Biochemist: The target is a carboxypeptidase regulatory-like domain-containing protein from Acidobacteriota.

Target sequence: MITGYNTDVRHGNRVFHVQTEDKGLANPKIETLIYVGGEILDSYRGTYEDLMAEHPVPEGAIQARMDDQHKAVIRDIKNGKYDVTPADPSLAEQSVFNDRPLDQAILEYLQQEGDTDTLELVLDEPMVPKFGEPFQVRIRARLCVSQAPVAGAEVTVRLMSSLKKAGSLAAGRTDAEGAFSVQVDLPPSQPGHLALQVSCASEFGNDEVRALITA

Starting minibinder sequence: NFDFFLEDLRERAENRTPAQALRYLYRQYRRFIEEYFAHYPDASPEVQFEAEQFFKEFRALMRRVLLEYLSQ

In silico complex, binder last:
């Protein structure tokens, strides 16, 4: 009946998803859920049972109450209600060990360090190299925050093997738009696993992309 | 097995601060997951077992670097 609210709130190194919804006239409650990393952090429930006595039911008043509740939760987040205090390192350890996926724990701590504008490689198409066929390597180098191209970065294309020492297939530098492209000849099928690795190095850091070579 | 990737990843991470190493390894981890599901949607039991061991070891590497980062 009444449209709910959804707001992403950036505070500190976390993004909170705040969702407020009306549970309907059969259950005249307004529920706000707070999520971080896909897990519910907290919930609030308000009621509008007092408004149910009016005829017709005042949808405008219900909407206003939802708005007030939604904004109050956002204000609490911005005021630090859910901040992790630095004086309790056992809570930080608990978060890493108990129920947080490793992915979320890593992202949380990296966000605490802040964003550094480092080299990243971008593939416009997935690499699908096949045994015994020529393969066109196409990559772009850019800075991960600003998205600026990285010209003159050193590129090495290597053949990685589970059974043999890695060998170089090609080398070069990215152009003014951060692009690098080369065709390489891939060996025939052989025992073990083979992969194509494209490495890029610059004053802004290093990055690599990889693909297994298949039939 | 996929262990040759882990040796290369460990070497490349060693020349960075723990925070830089963790950011690098996480980016690589996400890429390996995407590539695995793109190339092996119907993996044989042997390939699936090798991949699961690889990702388990990769997560262990990231966990060690995270702990080193937290200790500084």
């Amino acid at each position: 009946m009444i449209t709910g609210y959804n707001t992403d709130v950036r505070h500190g190194n976390r993004v909170f998803h705040v969702q407020t919804e009306d549970k309907g006239l059969a259950n005249p409650k307004i529920e706000t859920l707070i999520y971080v990393g896909g897990e519910i952090l907290d919930s609030y429930r308000g009621t509008y049972e007092d408004l149910m006595a009016e005829h017709p039911v005042p949808e405008g008043a219900i909407q206003a109450r939802m708005d007030d509740q939604h904004k109050a939760v956002i204000r609490d987040i911005k005021n630090g209600k859910y901040d992790v205090t630095p004086a309790d390192p056992s809570l930080a350890e608990q978060s890493v060990f108990n129920d947080r996926p490793l992915d979320q724990a890593i992202l949380e701590y990296l966000q605490q360090e802040g964003d550094t504008d480092t080299l990243e490689l971008v593939l416009d198409e997935p690499m699908v190299p096949k045994f015994g066929e020529p393969f066109q390597v196409r990559i772009r180098a850019r800075l991960c925050v600003s998205q600026a191209p990285v010209a003159g970065a050193e590129v090495t294309v290597r053949l990685m093997s589970s059974l043999k020492k890695a060998g170089s297939l090609a080398a070069g530098r990215t152009d003014a738009e951060g692009a690098f492209s080369v065709q390489v000849d891939l060996p025939p099928s052989q025992p073990g696993h083979l992969a194509l690795q494209v490495s890029c190095a610059s004053e802004f850091g290093n990055d690599e992309v990889r693909a297994l070579i298949t039939a | 097995n996929f262990d040759f990737f882990l040796e290369d990843l460990r070497e490349r991470a060693e020349n960075r601060t723990p925070a830089q190493a963790l950011r690098y390894l996480y980016r690589q981890y996400r890429r390996f997951i995407e590539e695995y599901f793109a190339h092996y949607p119907d993996a044989s039991p042997e390939v699936q077992f090798e991949a699961e061991q690889f990702f388990k070891e990769f997560r262990a590497l990231m966990r060690r670097v995270l702990l080193e980062y937290l200790s500084q």

Structural biologist: All structures and binding effects here are computed predictions, not experimental measurements.

Biochemist: What happens to the binder with p.Arg12Lys, p.Arg31Gln and p.Glu35Ile?

Structural biologist: Predicted affinity is essentially unchanged, so the starting sequence remains the working design. In the binder's first helix, Lys12 keeps the salt bridge to target Glu208 and adds a hydrogen bond to Ser199. In the second, Gln31 gives up the bridge to target Asp207 but still hydrogen-bonds to backbone, while Ile35 packs against target Arg210 and Leu212. Gains and losses may cancel.

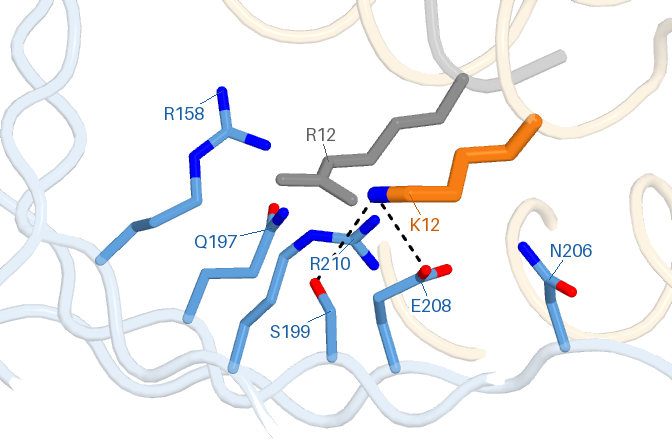
The p.Arg12Lys site near target Arg158, Ser199 and Glu208, with the old side chain gray, the new one orange and target residues blue. Dashes in these pictures mark polar contacts in a single prediction; only those that persist from model to model count as bonds in the text.

Biochemist: How about p.Asn1Ser, p.Glu34Gln and p.Phe37Leu?

Structural biologist: The modelled interaction gets stronger, and this becomes the working design. The mutated residues offer little explanation: Ser1 loses a backbone hydrogen bond to target His193, and positions 34 and 37 make no lasting contact before or after. Elsewhere, binder Arg59 and Arg63 engage target Asp99, which may help.

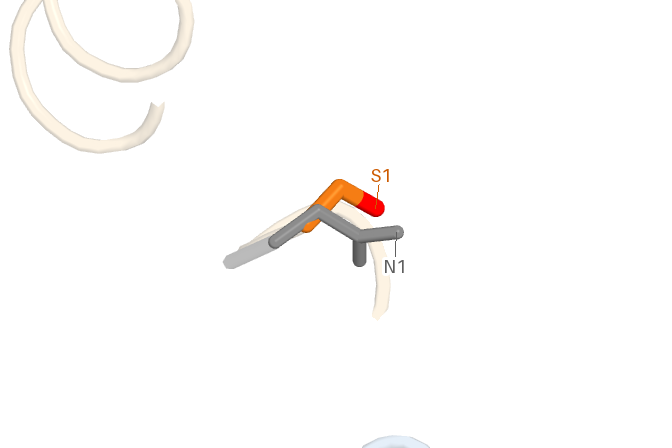
The p.Asn1Ser site, with the old binder overlaid on the new pose and no target residue near enough to draw.

Biochemist: And p.Arg12Lys with p.Arg31Lys and p.Glu52Arg?

Structural biologist: Predicted affinity decreases. Lys12 again holds target Glu208, and Arg52 makes no stable contact. Lys31 keeps the bridge to target Asp207 but loses the Leu121 backbone bond and the packing on Val209. Arginine's branched tip can serve more partners than lysine's amine, which may matter here.

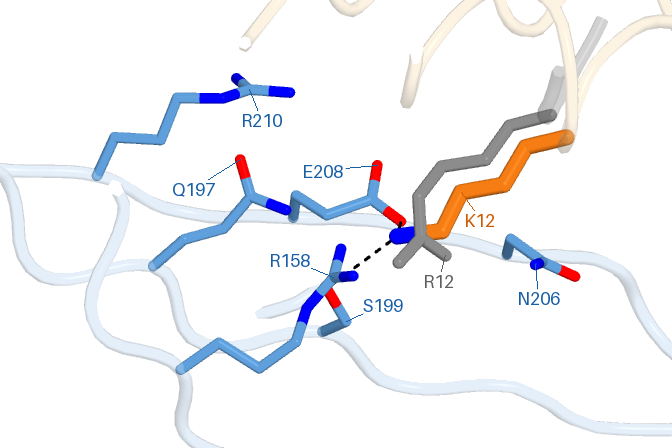
The p.Arg12Lys site beside target Arg158, Ser199 and Glu208.

Biochemist: What do p.Asp8Ala, p.Arg23Glu and p.Phe55Met do?

Structural biologist: They make the modelled interaction much weaker. Ala8 cannot form aspartate's salt bridge to target Arg210. The charge reversal at binder position 23 removes a bridge to target Asp115 and bonds to the Leu110 and Gly114 backbone. Met55, in the third helix, loses contact with target Phe97. Any of these could contribute.

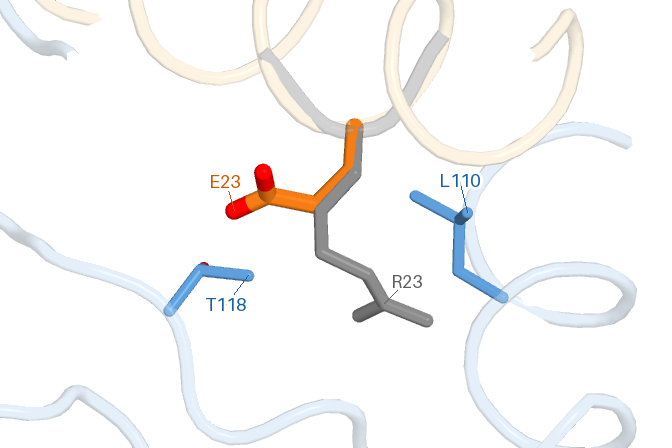
The p.Arg23Glu site near target Leu110 and Thr118, with the old binder overlaid on the new pose.

Biochemist: Suppose the mutant carries p.Asp8Val, p.Arg31Lys and p.Glu35Ile.

Structural biologist: Predicted affinity decreases sharply, and the binder shifts position. Val8 loses target Arg210 and Met160, while Lys31 again lets go of Leu121 and Val209. Ile35 packs on target Arg210 and Leu212 but gives up a hydrogen bond to the latter's backbone. I suspect positions 8 and 31, though neither is tested alone.

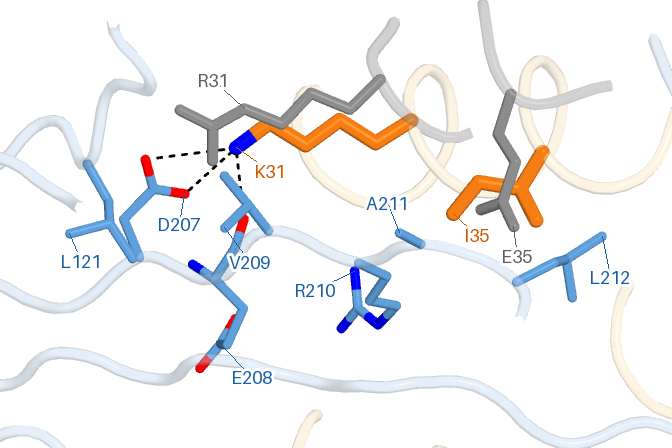
The p.Arg31Lys and p.Glu35Ile sites along target Asp207 to Leu212.

Biochemist: What about p.Phe2Leu, p.Arg16Tyr and p.Ala60Arg?

Structural biologist: The modelled interaction gets weaker. Near the binder's N-terminus, the smaller Leu2 keeps target His193 but no longer reaches Leu212. In the loop after the first helix, Tyr16 loses arginine's bond to the backbone of target Asn206. Position 60 stays out of contact, so the other two are likelier causes.

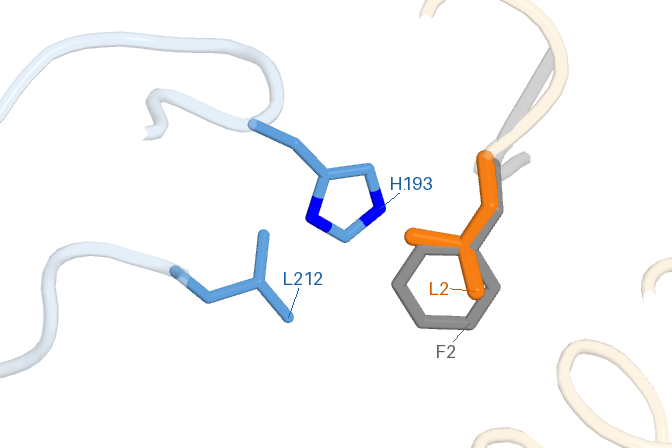
The p.Phe2Leu site by target His193 and Leu212, with the old binder overlaid on the new pose.

Biochemist: How does a mutant with p.Tyr26Arg, p.Glu46Gln and p.Met62Gln fare?

Structural biologist: Predicted affinity increases, making it the working design. In the second helix, Arg26 preserves tyrosine's packing on target Ile106 and Leu107, and adds a salt bridge to Asp42 and a bond to the Leu41 backbone. Its long stem and charged tip seem suited to this mixed surface. Binder Arg30 also gains a bridge to Asp42. Gln62 still rests on target Ile106, and Gln46 has no steady partner.

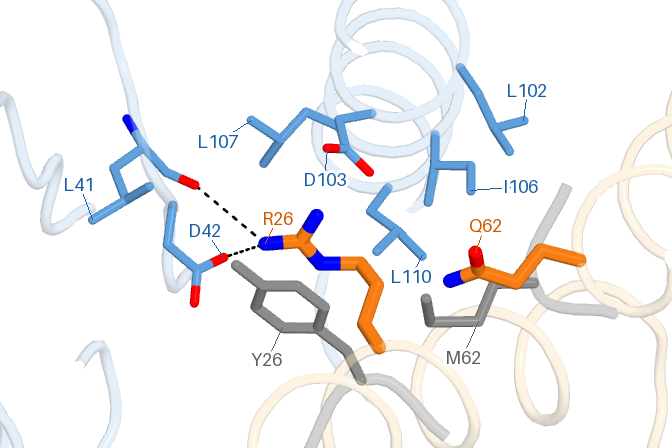
The p.Tyr26Arg and p.Met62Gln sites with target Leu41, Asp42, Ile106 and Leu107.

Biochemist: What follows from p.Ile33Leu, p.Gln34Tyr and p.Arg59His?

Structural biologist: A weaker modelled interaction. Leu33 trades target Val84 and Phe97 for Pro86. Binder Gln34 now bonds to the backbone of target Gly80 and Lys81, and tyrosine loses both links. The shorter, mostly neutral His59 gives up the bridge to target Asp103 and a bond to the Phe97 backbone. The cost may be shared.

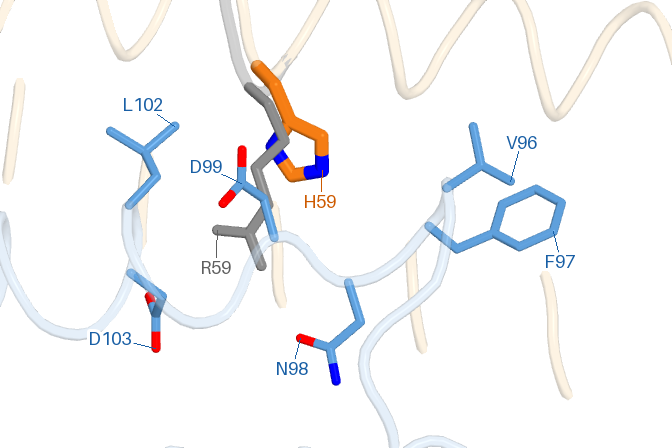
The p.Arg59His site among target Phe97, Asp99, Leu102 and Asp103.

Biochemist: Take p.Phe2Tyr, p.Arg31Asn and p.Tyr40Arg together.

Structural biologist: Predicted affinity decreases greatly. Asn31 appears too short for arginine's network, losing the bridge to target Asp207 and the backbone bonds to Leu121 and Glu208. Arg40 drops tyrosine's hydrophobic contact with target Leu91, and Tyr2 moves from target His193 to Leu212.

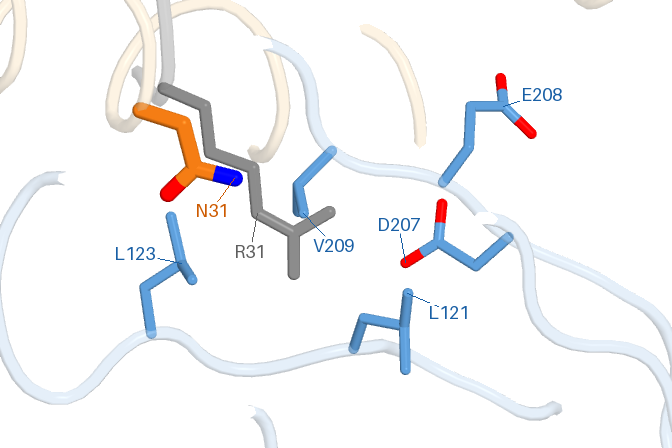
The p.Arg31Asn site facing target Leu121, Asp207, Glu208 and Val209.

Biochemist: And p.Asp8Tyr, p.Arg26Trp and p.Leu37Met?

Structural biologist: The modelled interaction is weaker. Tyr8 touches target Gln197, Ser199 and Glu208 but loses the bridge to Arg210. Trp26 packs broadly on the target helix from Asp103 to Leu110, yet its bridge to Asp42 becomes a hydrogen bond. Met37 keeps target Val84 and loses Thr85. Extra packing apparently fails to repay the lost charge pairs.

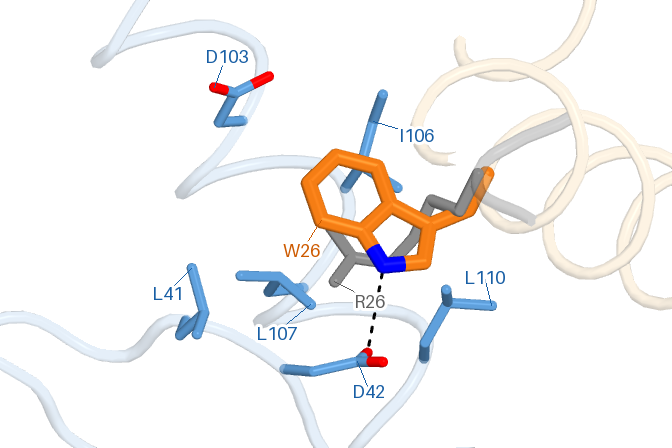
The p.Arg26Trp site with target Asp42, Ile106, Leu107 and Leu110.

Biochemist: What is the effect of p.Phe4Trp, p.Leu22Tyr and p.Tyr36Phe?

Structural biologist: A large decrease in predicted affinity, with an altered pose. Trp4 retains its partners, including target Met160 and His193. However, Tyr22 leaves target Ile106 and Leu110 for Phe97, which binder position 36 no longer touches. Tyrosine may be too bulky for leucine's place against the target helix.

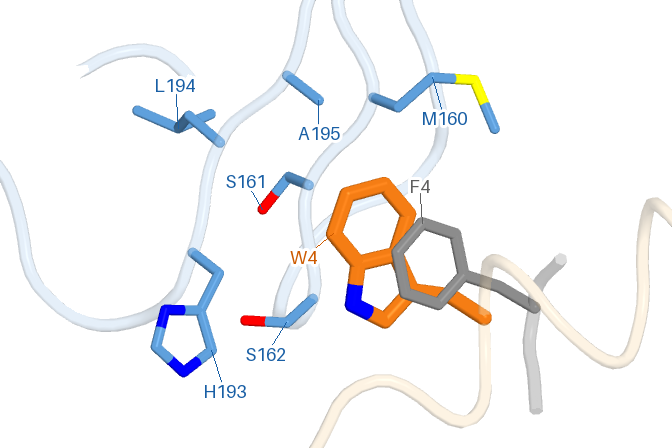
The p.Phe4Trp site against target Met160, Ser162, His193 and Ala195.

Biochemist: How about p.Arg30Gln, p.Arg31His and p.Tyr69Met?

Structural biologist: The modelled interaction gets far weaker. Gln30 loses the bridge to target Asp42, as does the unmutated binder Arg26. His31 only grazes the strand around target Asp207. Met69 still packs on target Tyr109 and Glu113 but lacks the hydroxyl that bonded to Glu113. Losing charge pairs at both acidic sites probably matters.

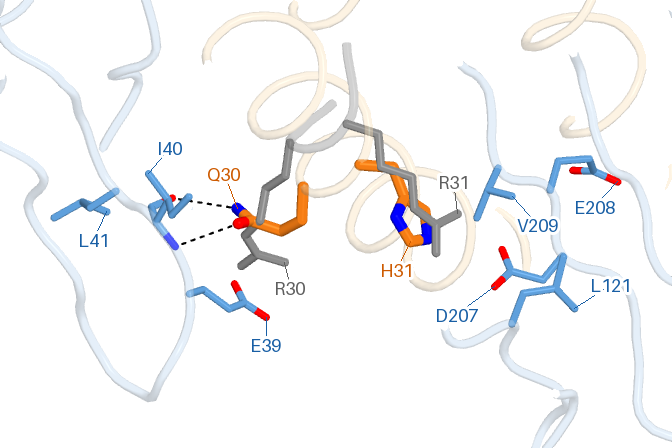
The p.Arg31His and p.Arg30Gln sites near target Glu39, Ile40, Asp207 and Val209.

Biochemist: What happens with p.Tyr24Asp, p.Arg27Ala and p.Arg63Ile?

Structural biologist: Predicted affinity decreases steeply, and no reliable placement of the binder emerges, so new contacts cannot be described. In the working design, Tyr24 hydrogen-bonds to target Glu208, while Arg27 and Arg63 pair with target Asp207 and Asp99. Removing two positive charges and adding a negative one plausibly clashes with these acidic surfaces.

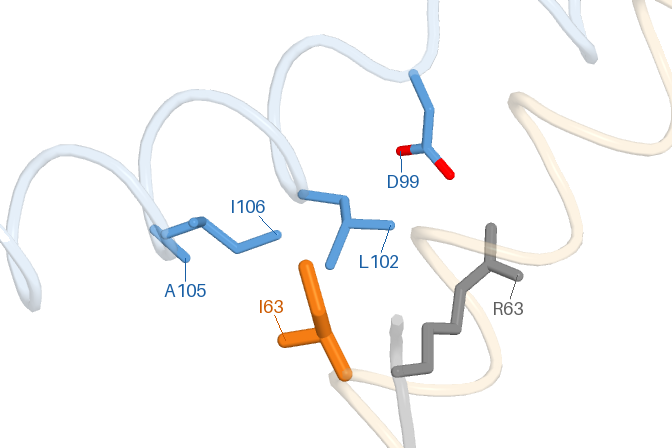
The p.Arg63Ile site near target Asp99 and Leu102, with the mutant overlaid on the earlier design's pose.

Biochemist: And p.Phe5Ile, p.Glu35Ile and p.Gln48Arg?

Structural biologist: The modelled interaction gets stronger, and this mutant is now the working design. Ile5 keeps only target Arg210 among phenylalanine's partners, Ile35 packs on target Leu212, and Arg48 makes no lasting contact. Binder Asp8 and Arg12 gain hydrogen bonds to target Gln197 and Ser199, perhaps because the first helix settles differently. Ile35 also appeared in mutants that brought no gain, so it cannot simply take the credit.

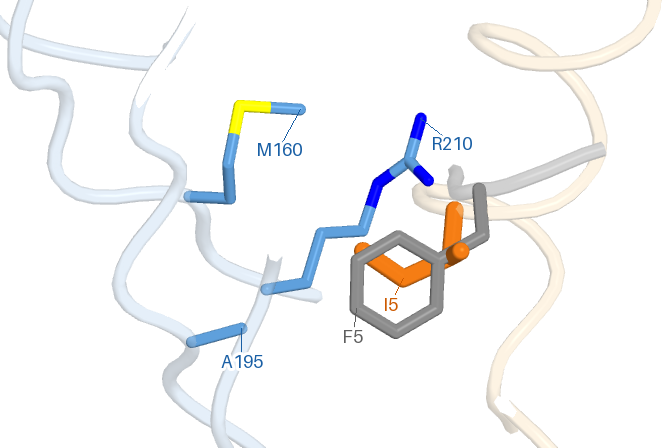
The p.Phe5Ile site beside target Met160, Ala195 and Arg210.

Biochemist: What do p.Leu9Glu, p.Arg26Met and p.Glu52Lys give?

Structural biologist: Predicted affinity decreases. Glu9 gains a bridge to target Arg210, and Lys52 touches target Val96. But Met26, while packing on target Ile106 and Leu107, cannot pair with Asp42, and binder Asp8 loses target Gln197. As with tyrosine and tryptophan, packing without charge seems less suitable at position 26.

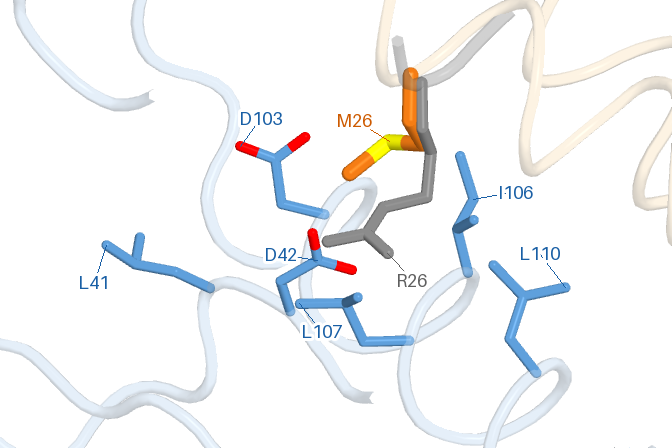
The p.Arg26Met site between target Asp42, Ile106 and Leu107.

Biochemist: Consider p.Leu9Gln, p.Arg12Phe and p.Glu52Gln.

Structural biologist: The modelled interaction becomes much weaker. Phe12 loses the bridge to target Glu208 and the bond to Ser199, and Gln9 hardly reaches target Arg210. Position 52 stays marginal. Arg12 sits near target Arg158 and Arg210, but relieving that repulsion apparently does not make up for the losses.

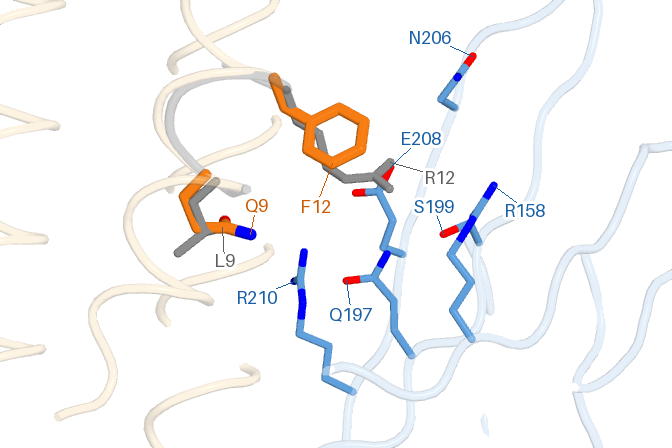
The p.Arg12Phe and p.Leu9Gln sites near target Ser199, Glu208 and Arg210.

Biochemist: What about p.Phe2Trp, p.Arg31Tyr and p.Leu70Lys?

Structural biologist: There is a large decrease in predicted affinity. Trp2 and Lys70 keep their existing partners, which points toward position 31. Tyr31 packs on target Leu123, Val209 and Arg210 but loses the Asp207 bridge and both backbone bonds, suggesting that this site needs more than packing.

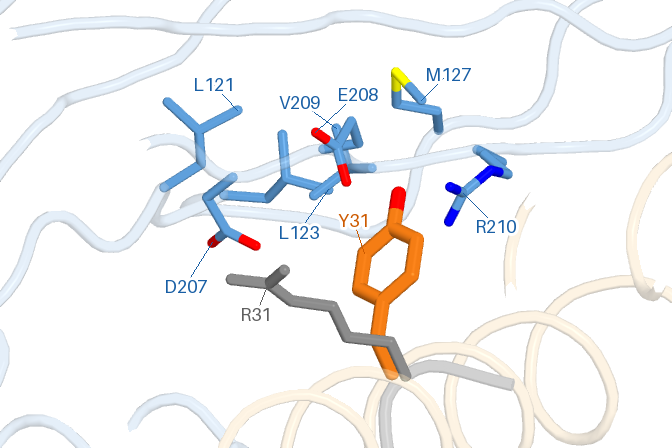
The p.Arg31Tyr site with target Leu123, Asp207, Val209 and Arg210.

Biochemist: And p.Ala19Val, p.Arg27Phe and p.Glu52Val?

Structural biologist: The modelled interaction gets far weaker, and the pose moves. Val19 stays on target Glu113, and Val52 picks up target Glu93 and Phe97. Phe27 loses the bridge to target Asp207 and finds no replacement, while binder Phe2 and Phe4 shed contacts. Together with the alanine mutant, this suggests that Arg27 helps hold the binder in place.

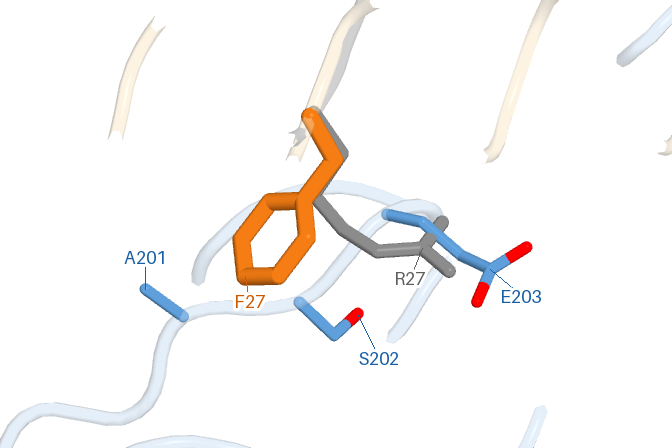
The p.Arg27Phe site near target Ala201, Ser202 and Glu203, with the old binder overlaid on the new pose.

Biochemist: Which design is best overall?

Structural biologist: The working design carrying p.Asn1Ser, p.Phe5Ile, p.Tyr26Arg, p.Glu34Gln, p.Glu35Ile, p.Phe37Leu, p.Glu46Gln, p.Gln48Arg and p.Met62Gln. Its predicted affinity is far above that of the start, and its interface is modelled with confidence.

Final sequence: SFDFILEDLRERAENRTPAQALRYLRRQYRRFIQIYLAHYPDASPQVRFEAEQFFKEFRALQRRVLLEYLSQ

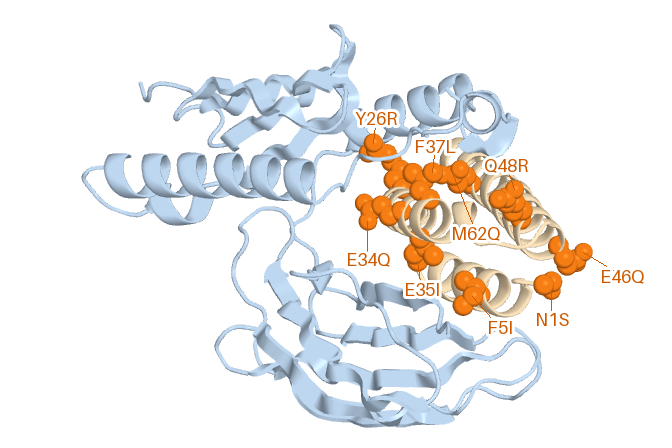
The whole final complex, with the target pale blue, the binder pale orange and side chains that differ from the start as orange spheres.

Biochemist: So what does this target want from a binder?

Structural biologist: The predictions favor arginines along the binder's second helix, facing target acids: Arg23 at Asp115, Arg26 and Arg30 at Asp42, and Arg27 and Arg31 at Asp207. Arg31 also bonds to target backbone, and only glutamine, which keeps some of that bonding, replaced it in a mutant without a predicted loss. The third helix adds Arg59 and Arg63 at target Asp103 and Asp99. On the first helix, the favored pattern is an acid at position 8 for target Arg210 and a positive side chain at 12 for target Glu208.

Around these, the models favor hydrophobic packing: binder Phe2 and Phe4 near target His193, Leu22 on Ile106 and Leu110, Ile33, Tyr36 and Phe55 on Phe97, and Ile35 on Leu212. They disfavor replacing salt-bridging residues with aromatic or short neutral ones, putting acids at binder positions 23 or 24, and adding bulk at 22. Because the mutations always come in groups, each single-position preference remains an inference.